# Substitutions in a nanobody against a DUF5655 domain-containing protein

Our target is a DUF5655 domain-containing protein from Pseudomonadota.

Target sequence: MGVSGGKAKKAAANSVLTERQQKWFASVEASLERDTGKSIVEWVKIAKKCPETAPRKRAQWFRDKYGLGVNRIAHIVSVAFPGGPSWDEPDALLDQLWKEKDGRAIYEAVVKLVRKEFPEAVIGPRKTFVSFSRKVQFAGILPSKVGKAEIGLPLPVSASKRLEPMKRRPWAEKHSGLLVLYSPKDVDAEVKRLLTLAWAKGA

Starting nanobody, numbered sequentially along the chain: QLQLVESGGGLVQAGGSMRLSCAASGFPDIDIMGWHRQAPGKQRELVAKIRDGITSYDDSVKGRFTISRDNTKNTVYLQMNSLKVEDTAVYYCAARVRVLDFNLGYWGQGTQVTVSS

Computed backbone of the complex, before any changes:
């Protein structure tokens, strides 16, 4: 057993890949490249050209165009679009929450940034928003009625000219700053800076 | 190396029972296992899932189907009772690996269940 008891393993699983998981990813991706002639990086570029946002439709697109098996498609799509659902539950939640494609694209851009900068963050899709958590929730993202997406942060409005006063939200009890986003290009260095401040407060 | 192998499908009369099994190998970090089905001309749908002993069912099968998991064998079962003709479908085993950066879902090849009137 590589870790002691289940509680210690849960905490470690939120931090880093285990050696066993690393070997498994390497093996799957080596087999993919050997059998298809394309690396995972190349397949991710192909996946980003897919016009579909729903996981089932993305899978059909890959099957129709490239003839890949279902488990290779699932791997490629998961790497290309992190934070998306698997088969078990959040496909419907995320599809329902992010029906609008521009908001979905912003959500995916924010998740990519969070995964890169805060690898220990826990991303939790819910009915009305997606949470980003450290020990406590440090941010939440949901579709915006004003823009395409909005992020709630536990930061004062003075932290950035882009922050607006947070209107009451059931999920954002402790969040005081609202960041409205209109396109994936808005997920920039300032968004990174604000999320970093929020991450520090979630310690 | 993840391999999901279903067994137990076949032909059964309406009102009968059937038990499906799915053995998972090569993948020690499975956090969720489940069963989907795809009837002719229809989209694949989730039937049942299990995570840490907690089960969830599609409304159309509640009270008739039971999912269970043997963690020592990494095997999931679907007990199907009071079978109806509309339960006819290919049944797919599914497993999810949860890692920090990925929610990876994997599928078996499926087993046919046919319920005759």
């Amino acid at each position: 057993m590589g870790v002691s008891g289940g509680k210690a393993k849960k905490a470690a699983a939120n931090s880093v890949l285990t050696e066993r998981q690393q070997k498994w990813f390497a093996s799957v991706e080596a087999s993919l490249e050997r059998d298809t002639g394309k690396s995972i990086v190349e397949w991710v570029k192909i996946a980003k050209k897919c016009p579909e946002t729903a996981p089932r439709k993305r899978a059909q697109w890959f099957r129709d165009k490239y003839g890949l098996g279902v488990n290779r498609i699932a791997h490629i799509v998961s790497v290309a679009f992190p934070g998306g659902p698997s088969w078990d539950e959040p496909d419907a939640l995320l599809d329902q929450l992010w029906k609008e494609k521009d908001g979905r694209a912003i959500y995916e851009a924010v998740v990519k940034l969070v995964r890169k900068e805060f690898p220990e963050a826990v991303i939790g899709p819910r009915k009305t928003f997606v949470s980003f958590s450290r020990k406590v929730q440090f941010a939440g993202i949901l579709p915006s009625k004003v823009g395409k997406a909005e992020i709630g942060l536990p930061l004062p409005v003075s932290a950035s000219k882009r922050l607006e006063p947070m209107k009451r939200r059931p999920w954002a009890e402790k969040h005081s700053g609202l960041l409205v986003l209109y396109s994936p290009k808005d997920v920039d260095a300032e968004v990174k800076r604000l999320l970093t401040l929020a991450w520090a407060k979630g310690a | 190396q993840l391999q999901l192998v279903e067994s137990g499908g076949g032909l059964v009369q309406a009102g009968g029972s059937m038990r499906l099994s799915c053995a998972a190998s090569g993948f020690p970090d499975i956090d969720i296992m489940g069963w989907h089905r795809q009837a002719p001309g229809k989209q694949r749908e989730l039937v049942a899932k299990i995570r840490d002993g907690i089960t969830s069912y599609d409304d159309s099968v509640k009270g008739r189907f039971t999912i269970s998991r043997d963690n020592t064998k990494n095997t999931v079962y679907l007990q199907m009772n009071s079978l109806k003709v509309e339960d006819t479908a290919v049944y797919y085993c599914a497993a999810r690996v949860r890692v920090l950066d990925f929610n990876l879902g994997y599928w078996g090849q499926g087993t046919q269940v046919t319920v005759s009137s």

Every structure and outcome here is computed rather than measured, with each effect judged at the interface of a predicted complex.

## I32V

We begin in the binder's CDR1. When I32V is modeled, the complex is essentially unaffected. Ile32 rests against the target's Trp87 and Asp88, while valine, one carbon smaller, reaches only Trp87. That extra touch on Asp88 seems to be worth little. The starting design remains our incumbent, the best design so far and the base for the next round.

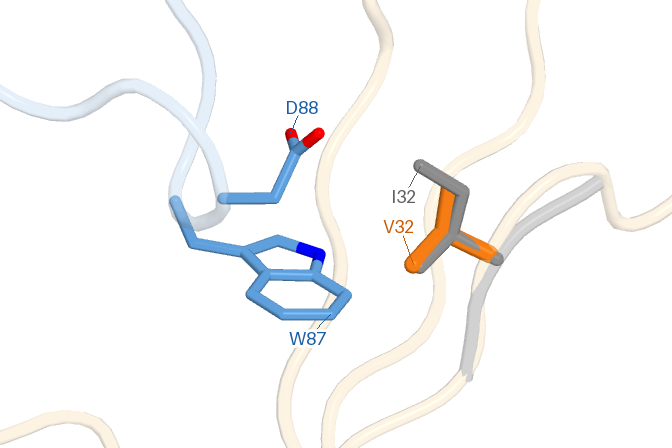
I32V near target Trp87 and Asp88, with the old binder laid onto the new pose, the old side chain gray, the new one orange and target residues blue. Only one of the repeated predictions is pictured each time, with dashes for its possible hydrogen bonds; some don't hold up in repeat predictions, and the text doesn't count them.

## L100T

Moving to CDR3, we would expect the L100T variant to bind about as tightly as the incumbent. Leu100 lies against target Ser15, whereas threonine only grazes target Val16. Elsewhere, the backbone of binder Arg98 gains a hydrogen bond to target Gln21, and some packing on target Ser86 and Val79 disappears. These changes may offset one another. We keep leucine.

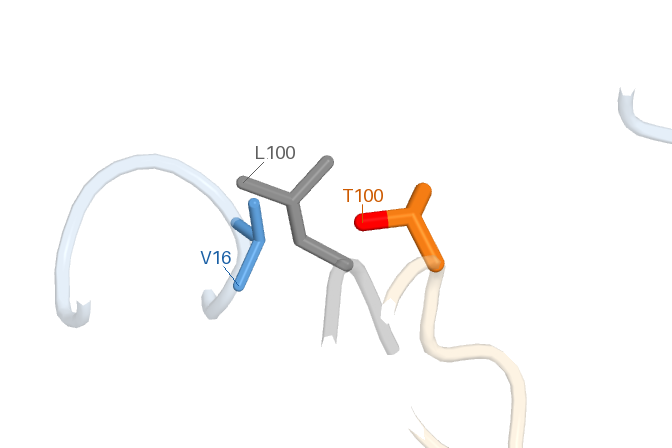
L100T near target Val16, with the old binder laid onto the new pose.

## L104S

The predicted binding outcome for L104S, also in CDR3, is a gain over the incumbent. Leu104 sits against the target's Trp24, Phe25 and Ser78, all in helices. Serine instead tucks against target Ala74 and hydrogen-bonds to its backbone, and it bonds to target Ser78 through both side chain and backbone.

The pose shifts too. Among other changes, binder Arg96 now hydrogen-bonds to target Ser86, and binder Asp101 meets target Pro82. Why give up a hydrophobic contact with two aromatic rings? Plausibly, a small hydroxyl side chain lets the loop settle against the helix while satisfying its polar groups. We carry Ser104 forward.

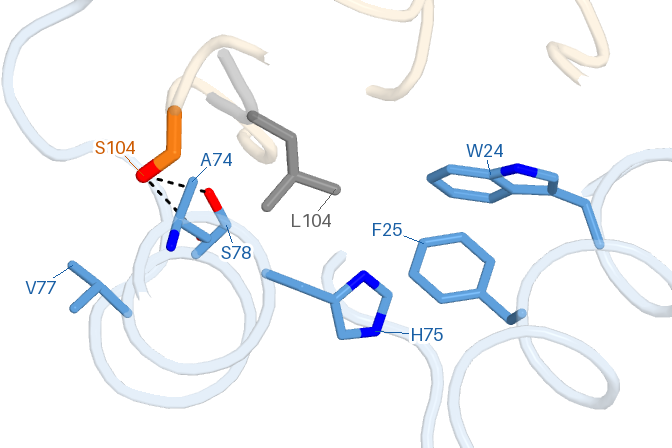
L104S with target Trp24, Phe25, Ala74 and Ser78.

## F102A

Predicted binding by the F102A variant trails that of the incumbent. Phe102, in CDR3, nestles among the target's Trp24, Phe25, His75 and Ser78. With alanine, the binder cannot be placed reliably, so we have no new contacts to read. A reasonable inference is that a methyl group cannot fill this largely aromatic patch. Phenylalanine stays.

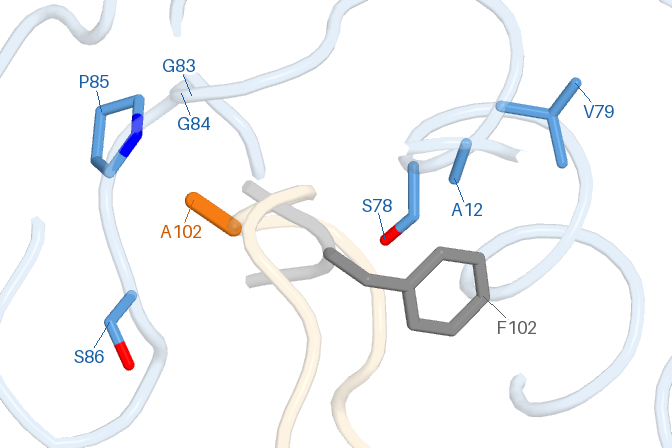
F102A laid onto the earlier design's pose, with target Ser78, Val79 and Gly83 through Ser86.

## K49R

We build K49R from the incumbent, and it is predicted to be neither stronger nor weaker as a binder. Lys49, in CDR2, leans on target Asp88 and forms a salt bridge with it. Arginine does both as well, so either positive side chain appears to serve. A new hydrogen bond from binder Gln43 to target Arg56 brings no clear advantage, and we keep lysine.

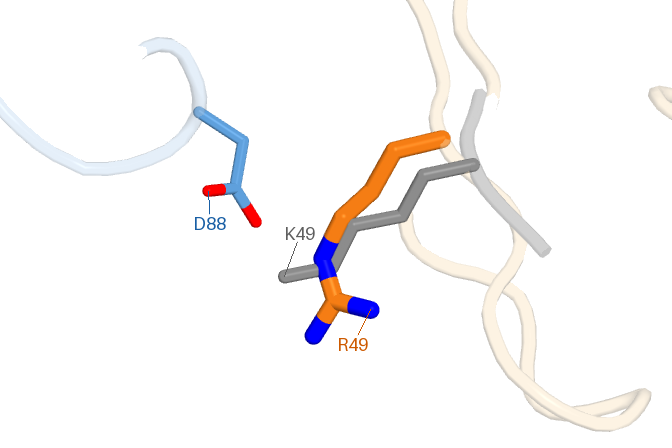
K49R beside target Asp88.

## F102N

When F102N is modeled, the complex is greatly destabilized. The incumbent's ring contacts target Trp24, Phe25, His75 and Ser78, but the asparagine variant yields no trustworthy pose. An amide offers less surface than a ring and is costly to bury without hydrogen-bond partners. Together with the alanine result, this suggests that the site wants hydrophobic bulk. We retain Phe102.

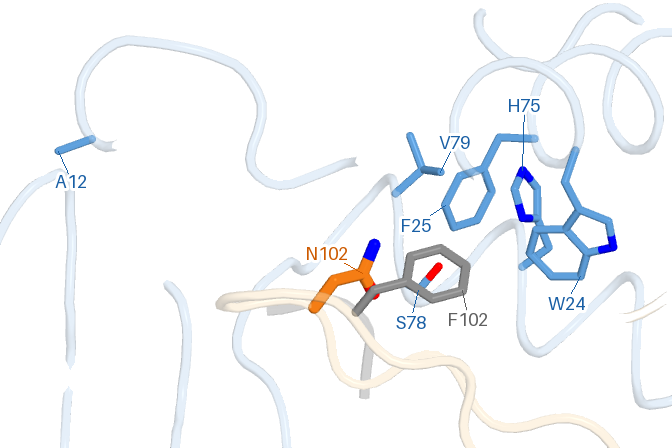
F102N with target Trp24, Phe25, His75, Ser78 and Val79.

## N103Q and S104Y

This round changes two CDR3 neighbors. We would expect the variant with N103Q and S104Y to bind more weakly than the incumbent. Asn103 hydrogen-bonds to the backbone of target Gly84 and touches target Ser86. Glutamine keeps that touch, hydrogen-bonds to Ser86, and uses its backbone to bond to target Ser78. Tyr104 gives up serine's hydrogen bonds and spreads across the target's Trp24, Phe25, His75, Ser78 and Val79.

The pose moves, and the binder loses packing at Pro28, Lys49 and Val97. Perhaps the large ring gains its contacts at the expense of the overall fit, though we cannot separate the two substitutions. Neither is kept.

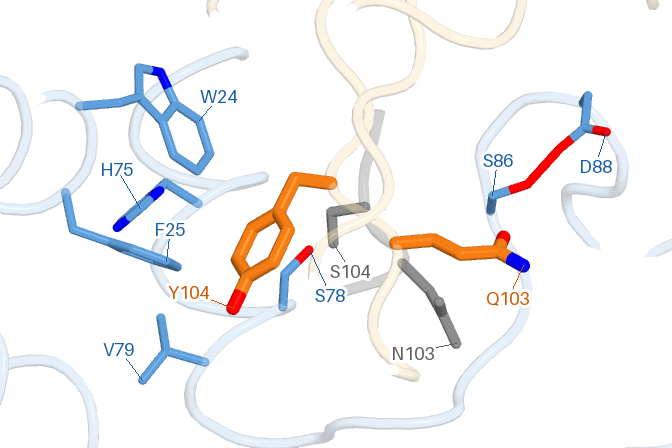
N103Q and S104Y with target Trp24, Phe25, His75, Ser78, Val79 and Ser86.

## S104R

The predicted outcome for S104R is a large loss against the incumbent. Ser104 makes short-range hydrogen bonds to target Ala74 and Ser78, and with arginine no dependable pose emerges. A long, charged chain probably cannot fit so near the helix, which agrees with serine's advantage over leucine. Serine stays.

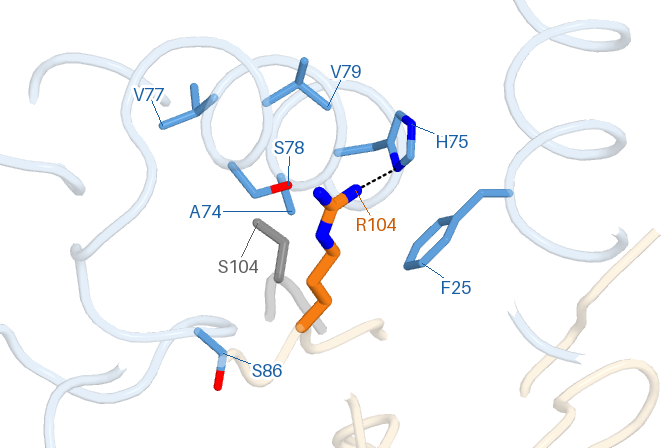
S104R with target Phe25, Ala74, His75 and Ser78.

## R96K and V99I

Modeled binding by the variant carrying R96K and V99I, both in CDR3, surpasses that of the incumbent. Lys96 still lies against target Trp87, but lacks arginine's hydrogen bond to target Ser86 and salt bridge to target Asp88. Val99 touches the target's Leu17, Gln21 and Phe25, and isoleucine exchanges Leu17 for Trp24. Binder Phe102 also picks up target Val79.

Better hydrophobic packing may outweigh the lost polar contacts, but this round alone cannot assign the credit. Both substitutions go forward.

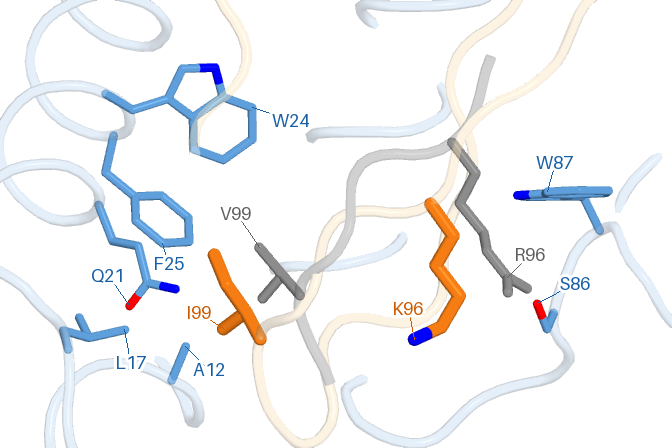
R96K and V99I with target Leu17, Gln21, Trp24, Phe25, Ser86 and Trp87.

## K49N and A94Y

Here we combine K49N and A94Y, and the variant is predicted to be a much weaker binder than the incumbent. Lys49 pairs with target Asp88, while Ala94, at the base of CDR3, sits against target Trp87. The variant's placement is too uncertain to interpret. Asparagine removes a charge and tyrosine may crowd the tryptophan, so either or both could be responsible. We take neither.

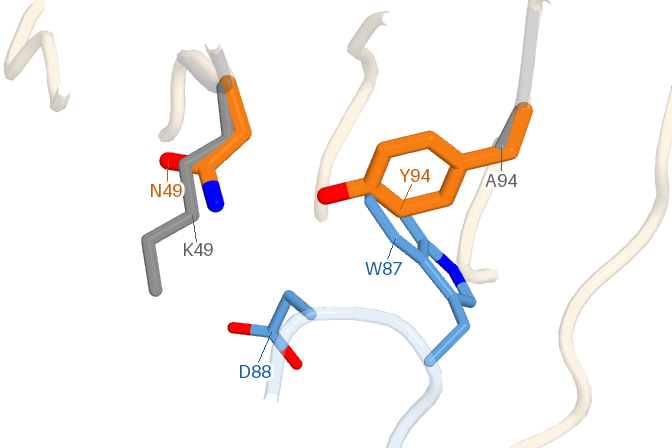
K49N and A94Y laid onto the earlier design's pose, with target Trp87 and Asp88.

## K96G and Y106T

Next we examine K96G with Y106T, and predicted binding is sharply diminished. In the incumbent's CDR3, Lys96 rests on target Trp87, and Tyr106 meets the target's Trp24, Asn71 and His75, hydrogen-bonding to the histidine. No convincing pose survives the double substitution. It probably strips surface from two parts of the interface, and glycine may also loosen the loop. The incumbent stands.

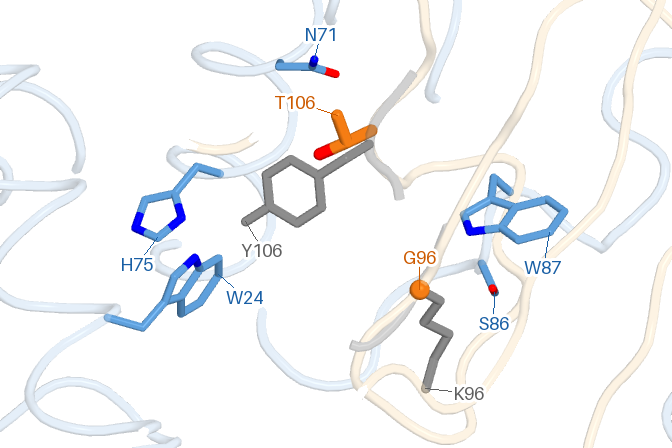
K96G and Y106T laid onto the earlier design's pose, with target Trp24, Asn71, His75, Ser86 and Trp87.

## F27Y

When F27Y is modeled in CDR1, the complex is strongly destabilized, and its arrangement becomes uncertain. In the incumbent, Phe27 engages target Arg20 only through a backbone hydrogen bond, which tyrosine could also make. The contacts do not explain why one added hydroxyl costs so much. We keep phenylalanine.

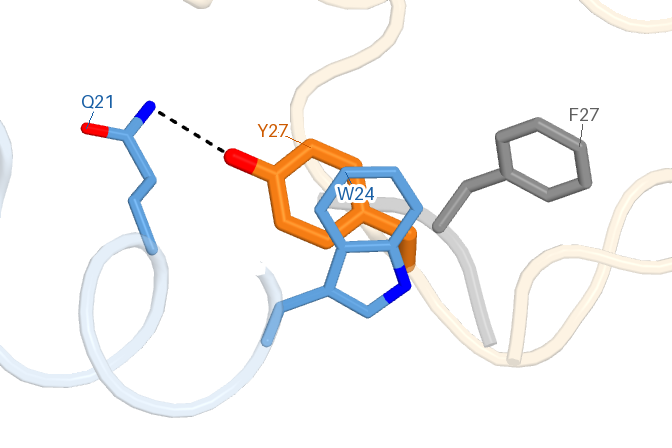
F27Y near target Gln21 and Trp24.

## P28I

One position along, we would expect the P28I variant to bind more tightly than the incumbent. Pro28 touches target Gln21 and Trp24. Isoleucine keeps both and reaches target Arg20, which also gains a salt bridge with binder Asp29. Backbone hydrogen bonds from binder Phe27, Arg98 and Asp101 are lost.

The branched side chain seems to cover this helix better, and removing proline's constraint may help position Asp29. Ile28 joins the incumbent.

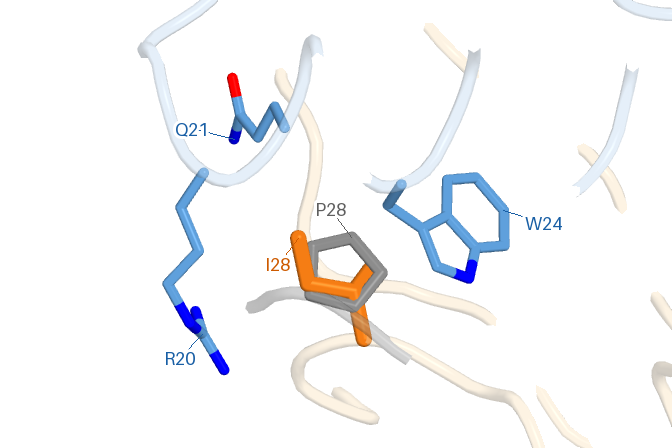
P28I with target Arg20, Gln21 and Trp24.

## K96R

The predicted binding outcome for K96R is a large gain over the incumbent. Lysine lies along target Ser86 and Trp87. Arginine keeps that packing and restores the hydrogen bond to Ser86 and the salt bridge to target Asp88. Elsewhere, binder Asp29 bonds to target Gln21, and binder Leu100 and Asp101 reach target Leu17 and Pro82, respectively.

Arginine's flat guanidinium group can serve several partners at once, which likely suits this target loop. That suggests V99I drove the earlier paired gain, although position 28 has changed in between. We carry Arg96 forward.

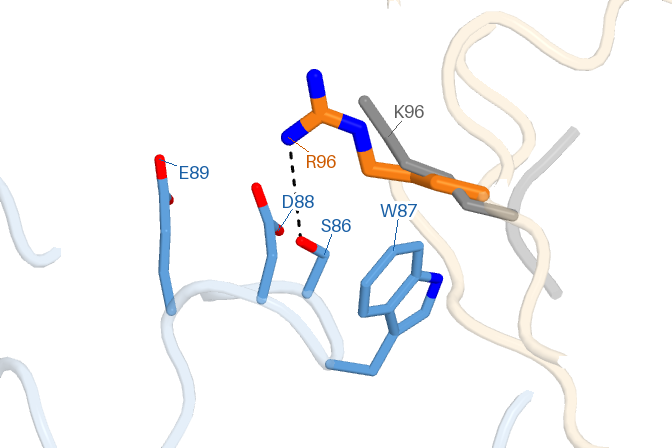
K96R with target Ser86, Trp87, Asp88 and Glu89.

## Y106I

Computed binding by the Y106I variant falls far behind that of the incumbent. Tyr106 lies against target Asn71 and His75 and hydrogen-bonds to the latter. The isoleucine variant has no reliable pose. It lacks both the ring and the hydroxyl, so hydrophobicity alone appears insufficient here. Tyrosine stays.

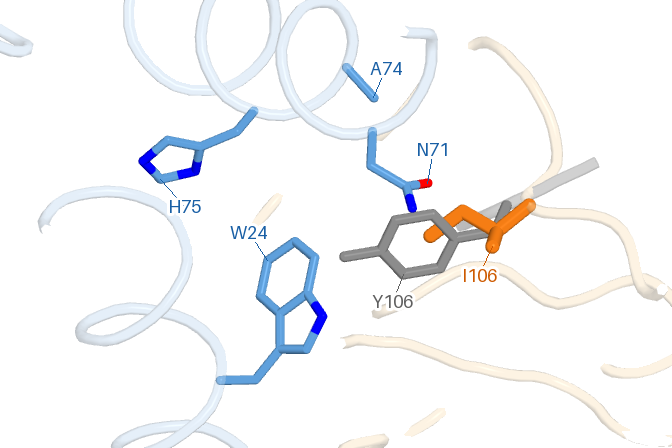
Y106I with target Trp24, Asn71, Ala74 and His75.

## A94I and Y106L

Built from the incumbent, the variant with A94I and Y106L is predicted to be by far the weaker binder, and it cannot be positioned with confidence. Isoleucine adds bulk where Ala94 meets target Trp87, and leucine cannot reproduce tyrosine's hydrogen bond to target His75. The previous round makes the loss of tyrosine a plausible cause, leaving the effect of A94I unknown. Neither substitution is kept.

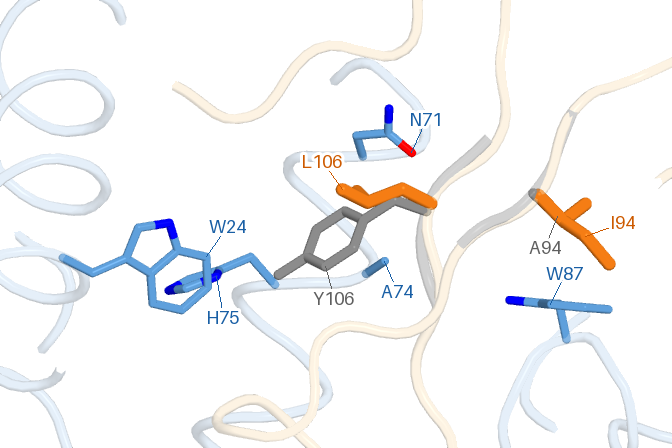
A94I and Y106L laid onto the earlier design's pose, with target Trp24, Asn71, Ala74, His75 and Trp87.

## P28I, V99I and L104S together

The best design overall comes from the K96R round. It differs from the start by P28I, V99I and L104S, and it is predicted to bind far better, with a confidently modeled interface.

Final sequence: QLQLVESGGGLVQAGGSMRLSCAASGFIDIDIMGWHRQAPGKQRELVAKIRDGITSYDDSVKGRFTISRDNTKNTVYLQMNSLKVEDTAVYYCAARVRILDFNSGYWGQGTQVTVSS

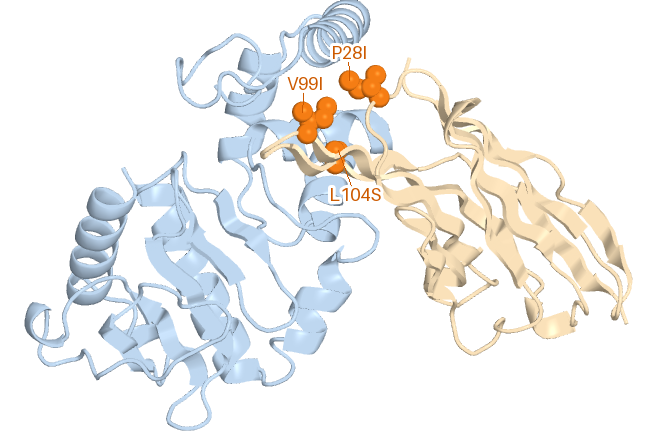
The whole final complex, with the target pale blue, the binder pale orange and the side chains that differ from the start as orange spheres.

So what does this target want? Along its helical surface around Trp24 and Phe25, the predictions favor hydrophobic binder side chains: isoleucine at 28, probably isoleucine at 99, and phenylalanine at 102. Beside target Ala74, His75 and Ser78, they favor hydrogen bonding from a small serine at 104 and an aromatic tyrosine at 106.

At the target's Ser86 to Asp88 loop, they favor arginine over lysine at binder position 96, while either serves at 49. Target Trp87 is surrounded by binder residues including Ile32, Ala94 and the framework's His36, Leu46 and Trp107. Valine at 32 and threonine at 100 appear tolerated, at least in the starting design.

The predictions argue against small or polar replacements for Phe102, bulk at 104, aliphatic replacements for Tyr106, and tyrosine at 27. Enlarging Ala94 also looks risky, although that evidence comes only from paired substitutions.